The target is a LysR family transcriptional regulator from Burkholderia, or possibly one domain of it, and the binder is a nanobody directed at a surface of strands and loops.

Target sequence: MEIPLCMRYRRCEIRACALVEPLAGEGLELGALYQPLAVVCWNDAGGRHEAPLLDPKHHVFRSDADAVRLSIALAKRFIDTKLAAAPMPAG

Starting nanobody: QVQLVESGGGLVQAGGSLRLSCAASGFTFSIAMMNWFRRAPGKEREFVAAITWSRGDTFYTDSVQGRFTISRDHAKNTVSLQMNSLRPEDTAVYYCAAVTYLNGRYRLYWGQGTRVTVSA

Structure prediction before any mutation:
């Protein structure tokens, strides 16, 4: 699912994707493999920011829904641990 | 078509430095971010560093924070990884990876890798 599922979490936008990895072979694809990708977007006094998050362990999935679920989990963990106490927007 | 070419790998003693480079072609105006991953012998590929193409925001795995610096050069369509204070555990094949965004779709492309060996 290369088109992201978009959601909000703790003043951030999460774009959760399942990136297709084509299988090498005889030109007949019997199933796709998916890698998770999350992009976390937020704004602060320095402007708009984007943090791309690939799975640090490079897991692959047969189900795009499973890859998207991991993408969401990676994004939420990043927000909670690296952006903790997200700043209040001005006004 | 899309091509990522890494260079700058080699053999270096612990405490030394190397600078990796990755030249990108075929997708310059749709690149969202550039990344470095590495694969140590007998292990899975792991994230090292990333930089957003437009703004230049940087992200690092904890084990390289403060030692490695990712940078990009829009004019040359390159991303670089300056690796300082190298340790034997940094020994790996280093892969450049590009995440592109076009027409609402994200895609991931990999280079072939460049080998870094850090001797004790």
């Amino acid at each position: 699912m290369e088109i992201p599922l978009c959601m909000r979490y703790r003043r951030c936008e999460i774009r959760a994707c399942a990136l297709v990895e084509p299988l090498a072979g005889e030109g007949l694809e019997l199933g796709a493999l998916y890698q998770p990708l999350a992009v976390v977007c937020w704004n602060d006094a320095g402007g708009r920011h984007e943090a791309p998050l690939l799975d640090p362990k490079h897991h692959v999935f047969r189900s795009d829904a499973d890859a998207v679920r991991l993408s969401i989990a990676l994004a939420k963990r990043f927000i909670d641990t690296k952006l903790a106490a997200a700043p209040m927007p001005a006004g | 078509q899309v091509q990522l070419v890494e260079s700058g790998g080699g053999l270096v003693q612990a405490g030394g430095s190397l600078r990796l480079s990755c030249a990108a072609s075929g997708f310059t105006f749709s690149i969202a971010m550039m990344n470095w991953f590495r694969r140590a012998p007998g292990k899975e590929r792991e994230f090292v560093a990333a930089i957003t193409w437009s703004r230049g925001d940087t992200f690092y795995t904890d084990s390289v924070q403060g030692r490695f610096t990712i940078s990009r050069d829009h004019a040359k369509n390159t991303v670089s990884l300056q690796m300082n204070s190298l340790r034997p555990e940094d020994t790996a094949v280093y892969y450049c990876a590009a995440v592109t965004y076009l027409n609402g779709r994200y895609r991931l492309y990999w280079g072939q890798g460049t080998r870094v060996t850090v001797s004790a």

The target's strands present hydrophobic L19, L37, V39, A51 and P52 alongside polar R15, Q35, H49 and E50. Its loops add M1 to P4, E21, P22 and L54 to H58, and a helix supplies F78. Numbering is sequential along each chain and follows no antibody scheme.

All structures and changes in binding here are computed, with nothing measured in a laboratory. Each variant mutates the baseline, meaning the best nanobody so far.

## Variant 1

In the binder's CDR1, A32 has no steady partner and M33 rests on target P52. What does A32->H + M33->S do?

Result: It is predicted to be beneficial and becomes the baseline. H32 packs against target V39 and P52 and hydrogen-bonds to E50, while the smaller S33 still reaches P52. Histidine's combination of a flat ring and polar nitrogens plausibly suits this mixed surface, though neither mutation is tested alone.

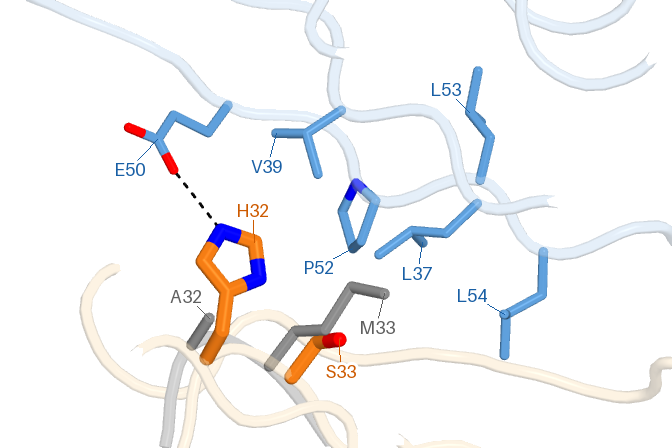
A32->H + M33->S near target V39, E50 and P52, with old side chains gray, new ones orange and target residues blue. These views use one predicted model apiece and draw its polar contacts as dashes; a bond that most other predictions lack is treated as absent in the text.

## Variant 2

Binder N35 grazes target L54, and R107 in CDR3 forms a salt bridge with target E2. How does N35->F + R107->Y fare?

Result: The variant is predicted to bind worse. F35 settles against target P52 and L54, but Y107 finds no steady partner, and binder H32 and F59 lose some packing. The added ring may disturb contacts already in place.

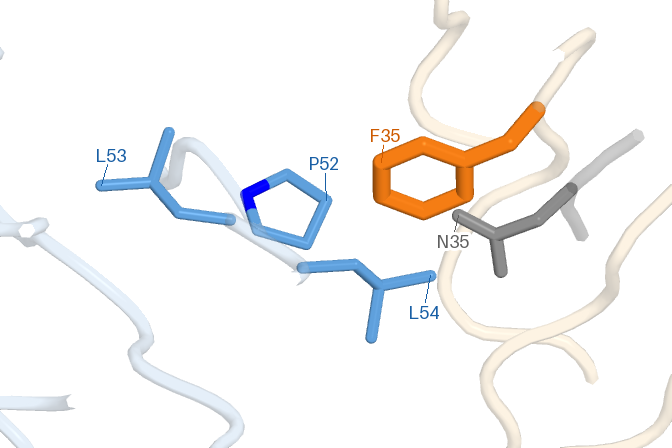
N35->F beside target P52, L53 and L54.

## Variant 3

Binder H32 engages target V39, E50 and P52, and T52 in CDR2 also leans on P52. What follows from H32->L + T52->D?

Result: The pair is predicted to be deleterious. Both new residues only skim the target. Leucine cannot hydrogen-bond to E50 through its side chain, and aspartate brings a like charge near it, so either could be responsible.

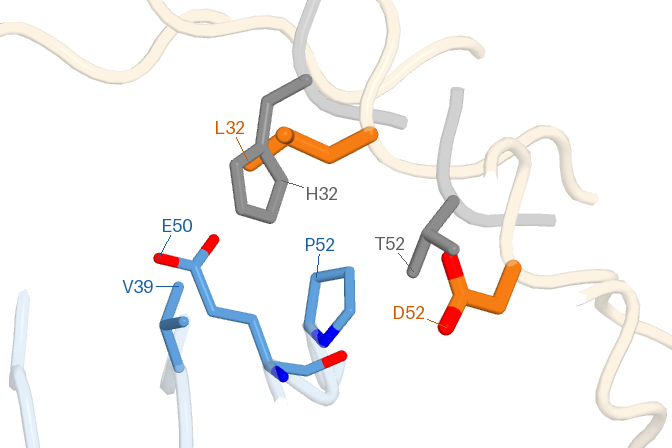
H32->L + T52->D near target V39, E50 and P52.

## Variant 4

F59 in CDR2 lies against target A51, P52 and F78, while binder R107 pairs with E2. What is the effect of F59->Q + R107->Y?

Result: Worse binding is predicted. Q59 only brushes its patch, and Y107 lies loosely near target L19, V20 and P22. A flexible amide is probably a poor substitute for a phenyl ring on a nonpolar surface.

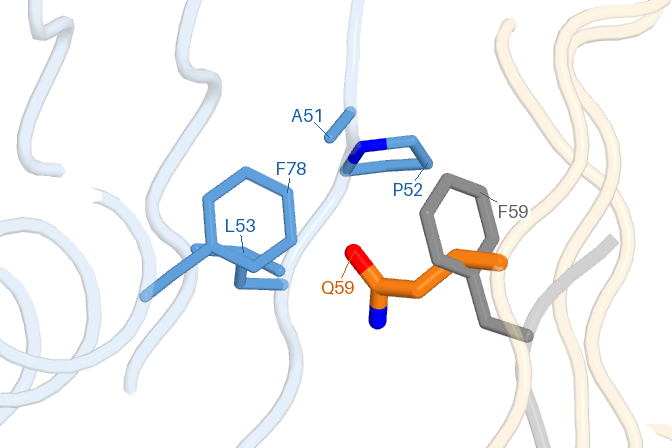
F59->Q beside target A51, P52 and F78.

## Variant 5

In CDR3, Y101 lightly touches target R15, and R107 bridges to target E2. How does Y101->K + R107->I compare?

Result: It is predicted to be strongly deleterious. No reliable binding pose emerges, so new contacts cannot be read. Repulsion between the lysine and target R15 is one possibility.

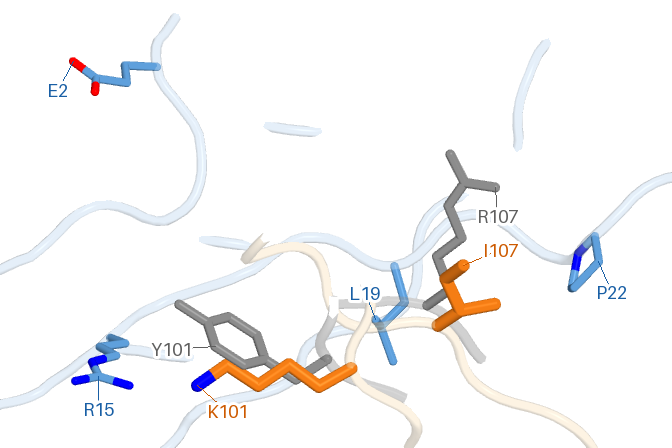
Y101->K + R107->I with target E2, R15, L19 and P22.

## Variant 6

Binder V99 contacts target L54. Binder Y106 nestles among target P4, R15, C17, L37 and V39, hydrogen-bonding to R15 and, backbone to backbone, to E2. What happens with V99->G + Y106->W?

Result: Predicted binding is far worse, and the nanobody's placement becomes uncertain. Tryptophan may not fit the tyrosine's niche, and glycine may loosen CDR3.

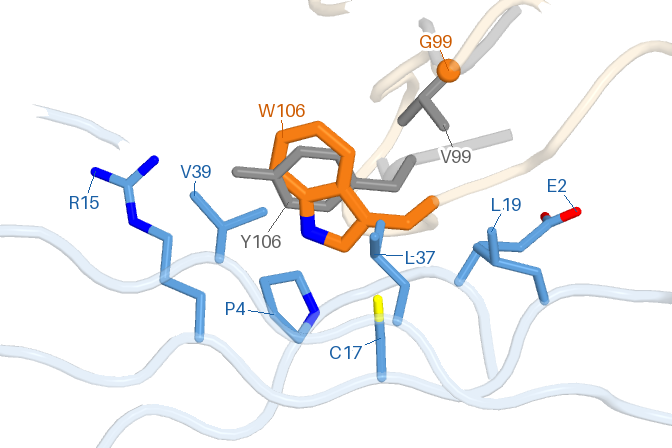
V99->G + Y106->W laid onto the baseline pose, near target P4, R15, C17 and L37.

## Variant 7

Binder G104 skims target E2, I3 and P4, and its neighbor R105 rests on I3. What does G104->V + R105->L bring?

Result: This variant is predicted to bind worse. V104 remains peripheral and L105 contacts target E2 and I3, but binder Y106 loses its backbone hydrogen bond to E2. That suggests a shift in how CDR3 aligns with the target's N-terminus.

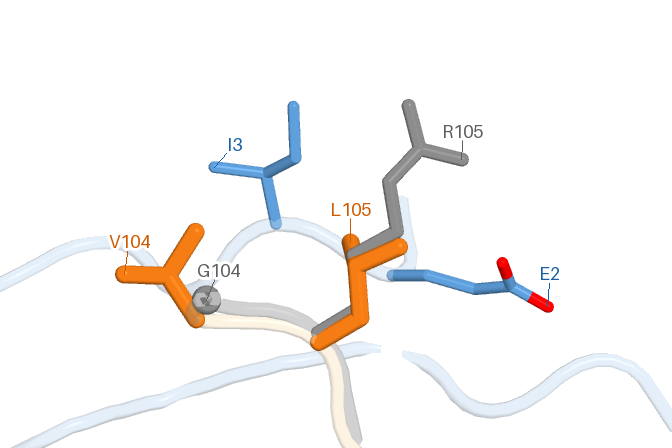
G104->V + R105->L beside target E2 and I3.

## Variant 8

Binder H32 bonds to target E50 and covers V39 and P52, whereas G104 hardly reaches the target's N-terminus. How does H32->L + G104->S perform?

Result: A deleterious effect is predicted. S104 adds no firm contact, L32 only grazes target E50 and P52, and binder T52 and F59 lose packing. A second setback involving L32 points toward the value of histidine here.

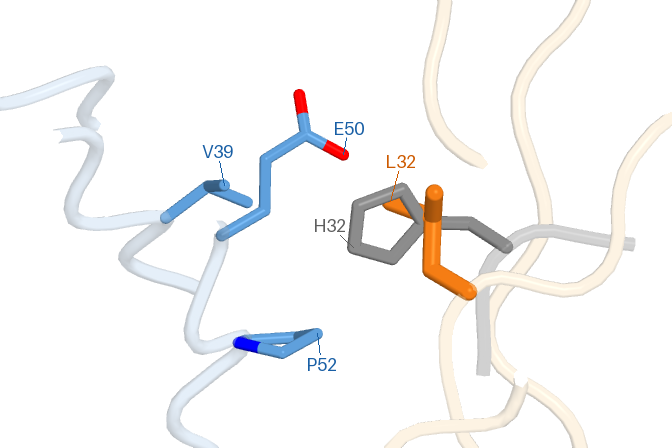
H32->L near target V39, E50 and P52.

## Variant 9

Binder R105 touches target I3, and L108 sits against target L19, P22 and Q35. What comes of R105->I + L108->Y?

Result: The mutations are predicted to be strongly deleterious, leaving no trustworthy pose. Burying a tyrosine hydroxyl in a largely nonpolar patch could be costly, as could a branched isoleucine next to binder Y106.

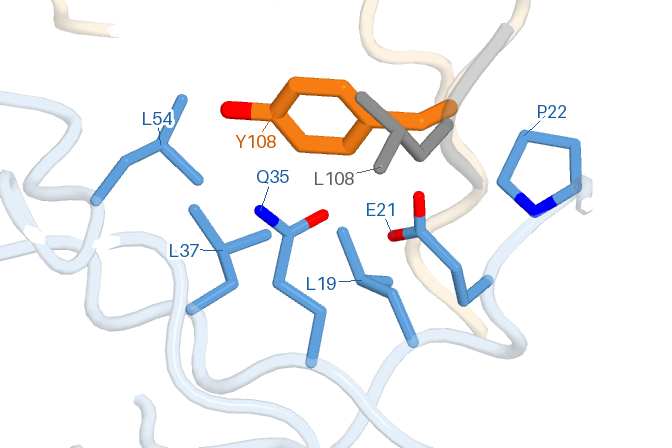
L108->Y among target L19, P22, Q35 and L54.

## Variant 10

Binder T52 meets target P52, and R107 pairs with target E2. Does T52->I + R107->L help or hurt?

Result: It is predicted to bind far worse. Both mutations put hydrocarbon where polar groups sit near target glutamates, but without a dependable complex the cause stays open.

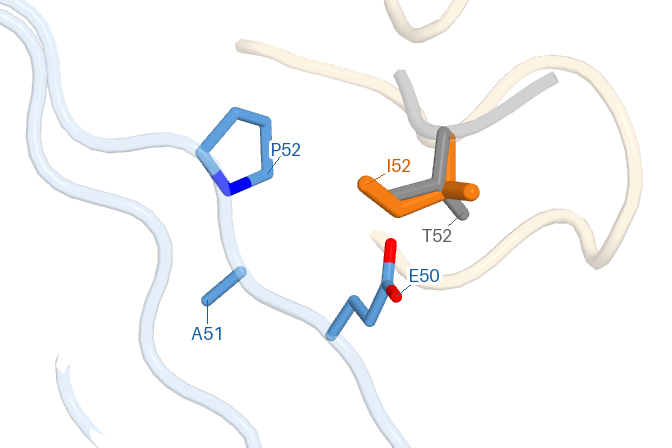
T52->I beside target E50, A51 and P52.

## Variant 11

F29 in CDR1 makes no lasting target contact, and R55 in CDR2 hydrogen-bonds to target H49. What does F29->S + R55->G do?

Result: The variant is predicted to bind better and becomes the baseline. Neither new residue holds the target, but binder D57 now packs against H49 as well as bonding to it. Glycine may let CDR2 settle differently, although the contacts do not clearly explain the gain.

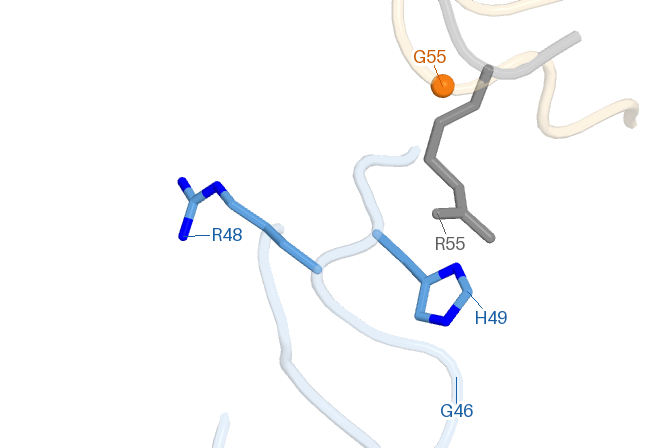
R55->G near target G46, R48 and H49.

## Variant 12

Binder H32 now contacts target V39 and E50, while D57 holds target H49. How does H32->A + D57->N fare?

Result: It is predicted to be deleterious. A32 merely brushes target P52, and N57 keeps only a faint touch on H49 and E50. Losing the hydrogen bonds to both H49 and E50 is the likely cost.

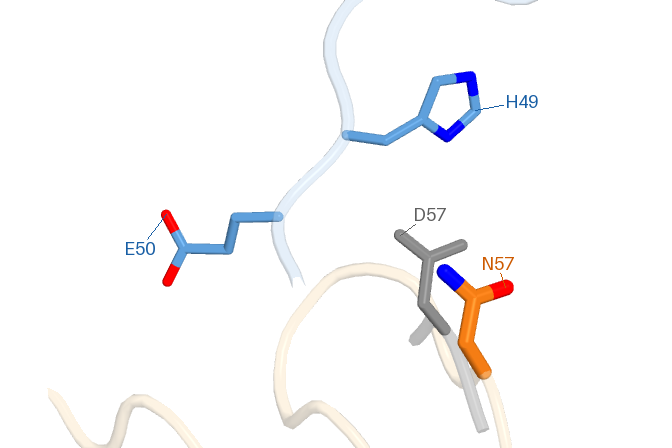
D57->N beside target H49 and E50.

## Variant 13

Binder S33 rests on target P52, and L108 on target L19, Q35 and L54. What follows from S33->D + L108->W?

Result: Far worse binding is predicted, with no convincing pose. Aspartate may be hard to bury against proline, and tryptophan's double ring may exceed the room at position 108.

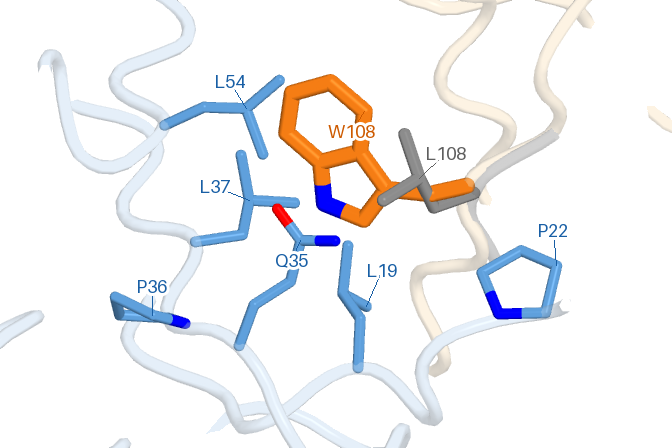
L108->W laid onto the baseline pose, among target L19, P22, Q35 and L54.

## Variant 14

Binder F59 covers target A51, P52 and F78, and Y106 fills the niche beside target R15. What is the effect of F59->I + Y106->R?

Result: The pair is predicted to be strongly deleterious, and the complex cannot be modelled reliably. Arginine would bring positive charge toward R15, and both positions give up rings that probably aid packing.

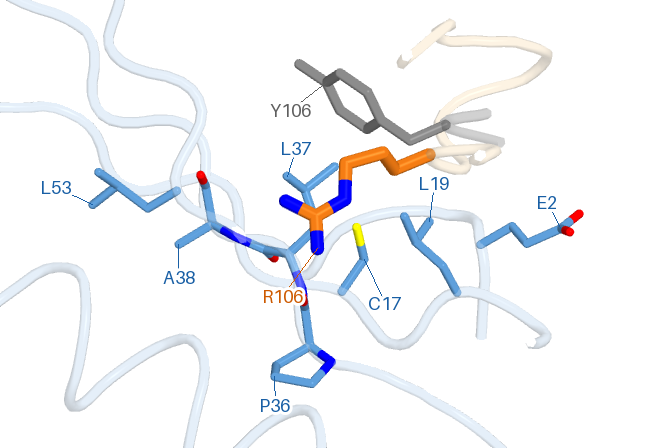
Y106->R laid onto the baseline pose, near target E2, C17, L19 and L37.

## Variant 15

Binder F59 again starts on target A51, P52 and F78, with Y106 hydrogen-bonded to target R15. How does F59->Y + Y106->L compare?

Result: It is predicted to bind far worse, with no settled placement. Leucine lacks tyrosine's reach and hydroxyl, which may explain the loss, though the hydroxyl added at position 59 could contribute.

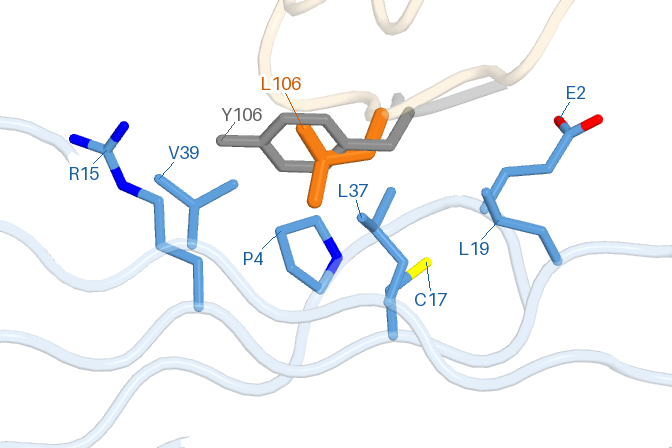
Y106->L among target P4, R15, C17, L37 and V39.

## Variant 16

Binder F59 contacts target A51, P52 and F78, and R105 contacts target I3. What happens with F59->W + R105->Y?

Result: The prediction is for worse binding. W59 keeps the same partners and Y105 lies on target E2 and I3, while binder D57 loses its packing against H49. Other packing is gained, so the contacts offer no clear explanation.

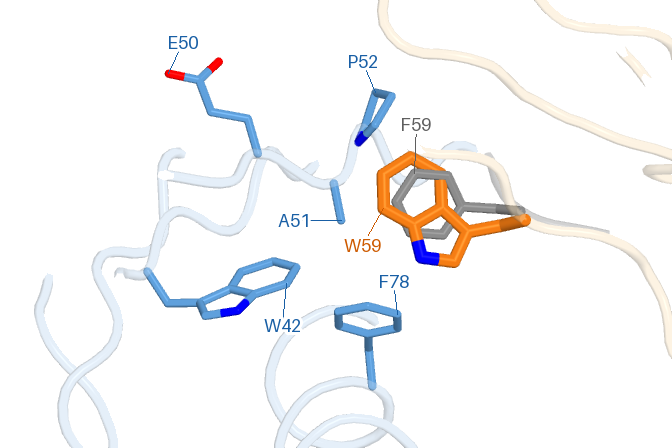
F59->W beside target A51, P52 and F78.

## Variant 17

Binder S33 touches target P52, and D57 both bonds to and packs against target H49. What does S33->Y + D57->Y bring?

Result: A strongly deleterious effect is predicted, and no credible pose remains. Two bulky rings replacing short side chains may crowd the target strand from H49 to P52.

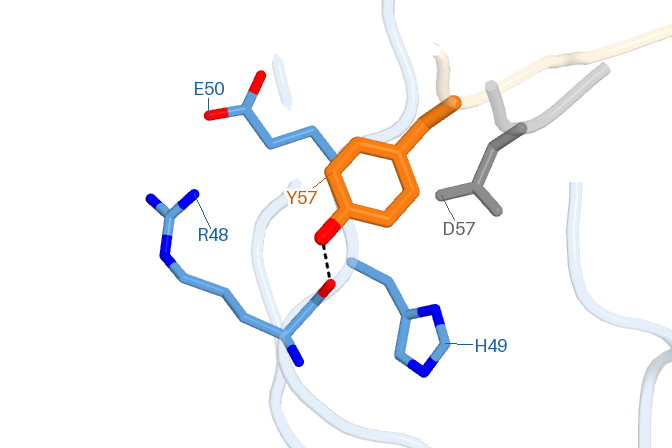
D57->Y near target R48, H49 and E50.

## Variant 18

Binder G104 grazes target E2, I3 and P4, while L108 meets target L19, Q35 and L54. How does G104->R + L108->Q perform?

Result: This variant is predicted to bind worse. R104 stays marginal. Q108 keeps target L19 and hydrogen-bonds to Q35 but no longer packs against L54, suggesting that a polar bond does not repay the lost hydrophobic contact.

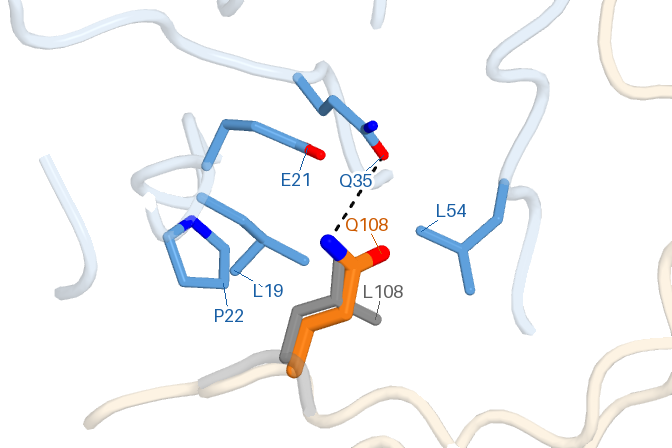
L108->Q among target L19, Q35 and L54.

## Variant 19

Binder R107 forms its salt bridge with target E2, and L108 lies against target L19, Q35 and L54. What comes of R107->Q + L108->F?

Result: The pair is predicted to be beneficial and becomes the baseline. Q107 trades E2 for packing on target M1, while F108 keeps leucine's partners and adds P22. A phenyl ring probably fills this patch more fully, and in this combination the salt bridge is dispensable.

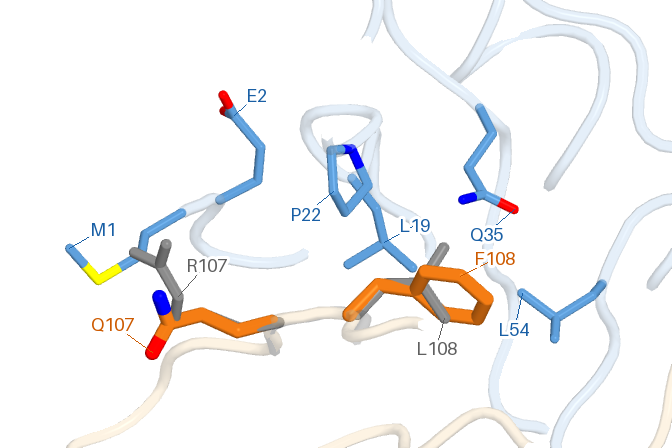
R107->Q + L108->F with target M1, E2, L19, P22, Q35 and L54.

## What the target wants

The best design is variant 19, carrying F29->S + A32->H + M33->S + R55->G + R107->Q + L108->F. It is predicted to bind far better than the starting nanobody, with moderate confidence in its modelled interface.

Final nanobody: QVQLVESGGGLVQAGGSLRLSCAASGFTSSIHSMNWFRRAPGKEREFVAAITWSGGDTFYTDSVQGRFTISRDHAKNTVSLQMNSLRPEDTAVYYCAAVTYLNGRYQFYWGQGTRVTVSA

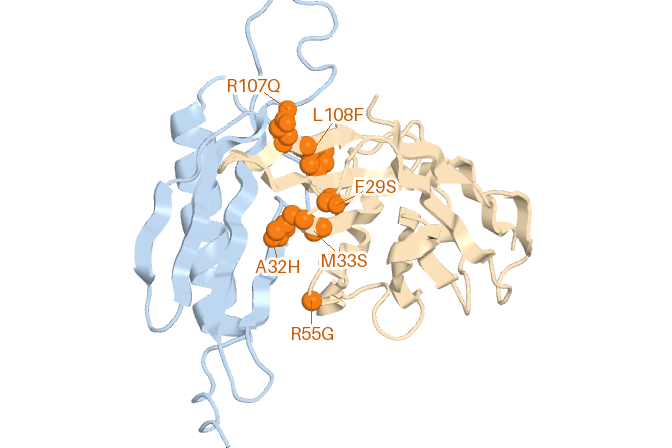
The final complex, with the target pale blue, the binder pale orange and side chains that differ from the start as orange spheres.

Because mutations come in pairs, preferences at single positions are inferences. In CDR3, the predictions favor tyrosine at 106, packed among target P4, C17, L37 and V39 and bonded to R15 and E2. They also favor phenylalanine at 108, over target L19, P22, Q35 and L54, with polar glutamine at 107.

Along the target's H49 to P52 strand, they favor histidine at binder position 32 to bond with E50, aspartate at 57 to bond with H49, small polar residues at 33 and 52, and phenylalanine at 59. Framework residues F37, R45, F47 and W110 complete the interface on the target's loops, but are untested.

The predictions argue against replacing binder H32, D57, F59 or Y106, and against disturbing G104 and R105. They also disfavor acidic or aromatic residues at 33, hydrophobic or aromatic ones at 107, and polar or oversized ones at 108.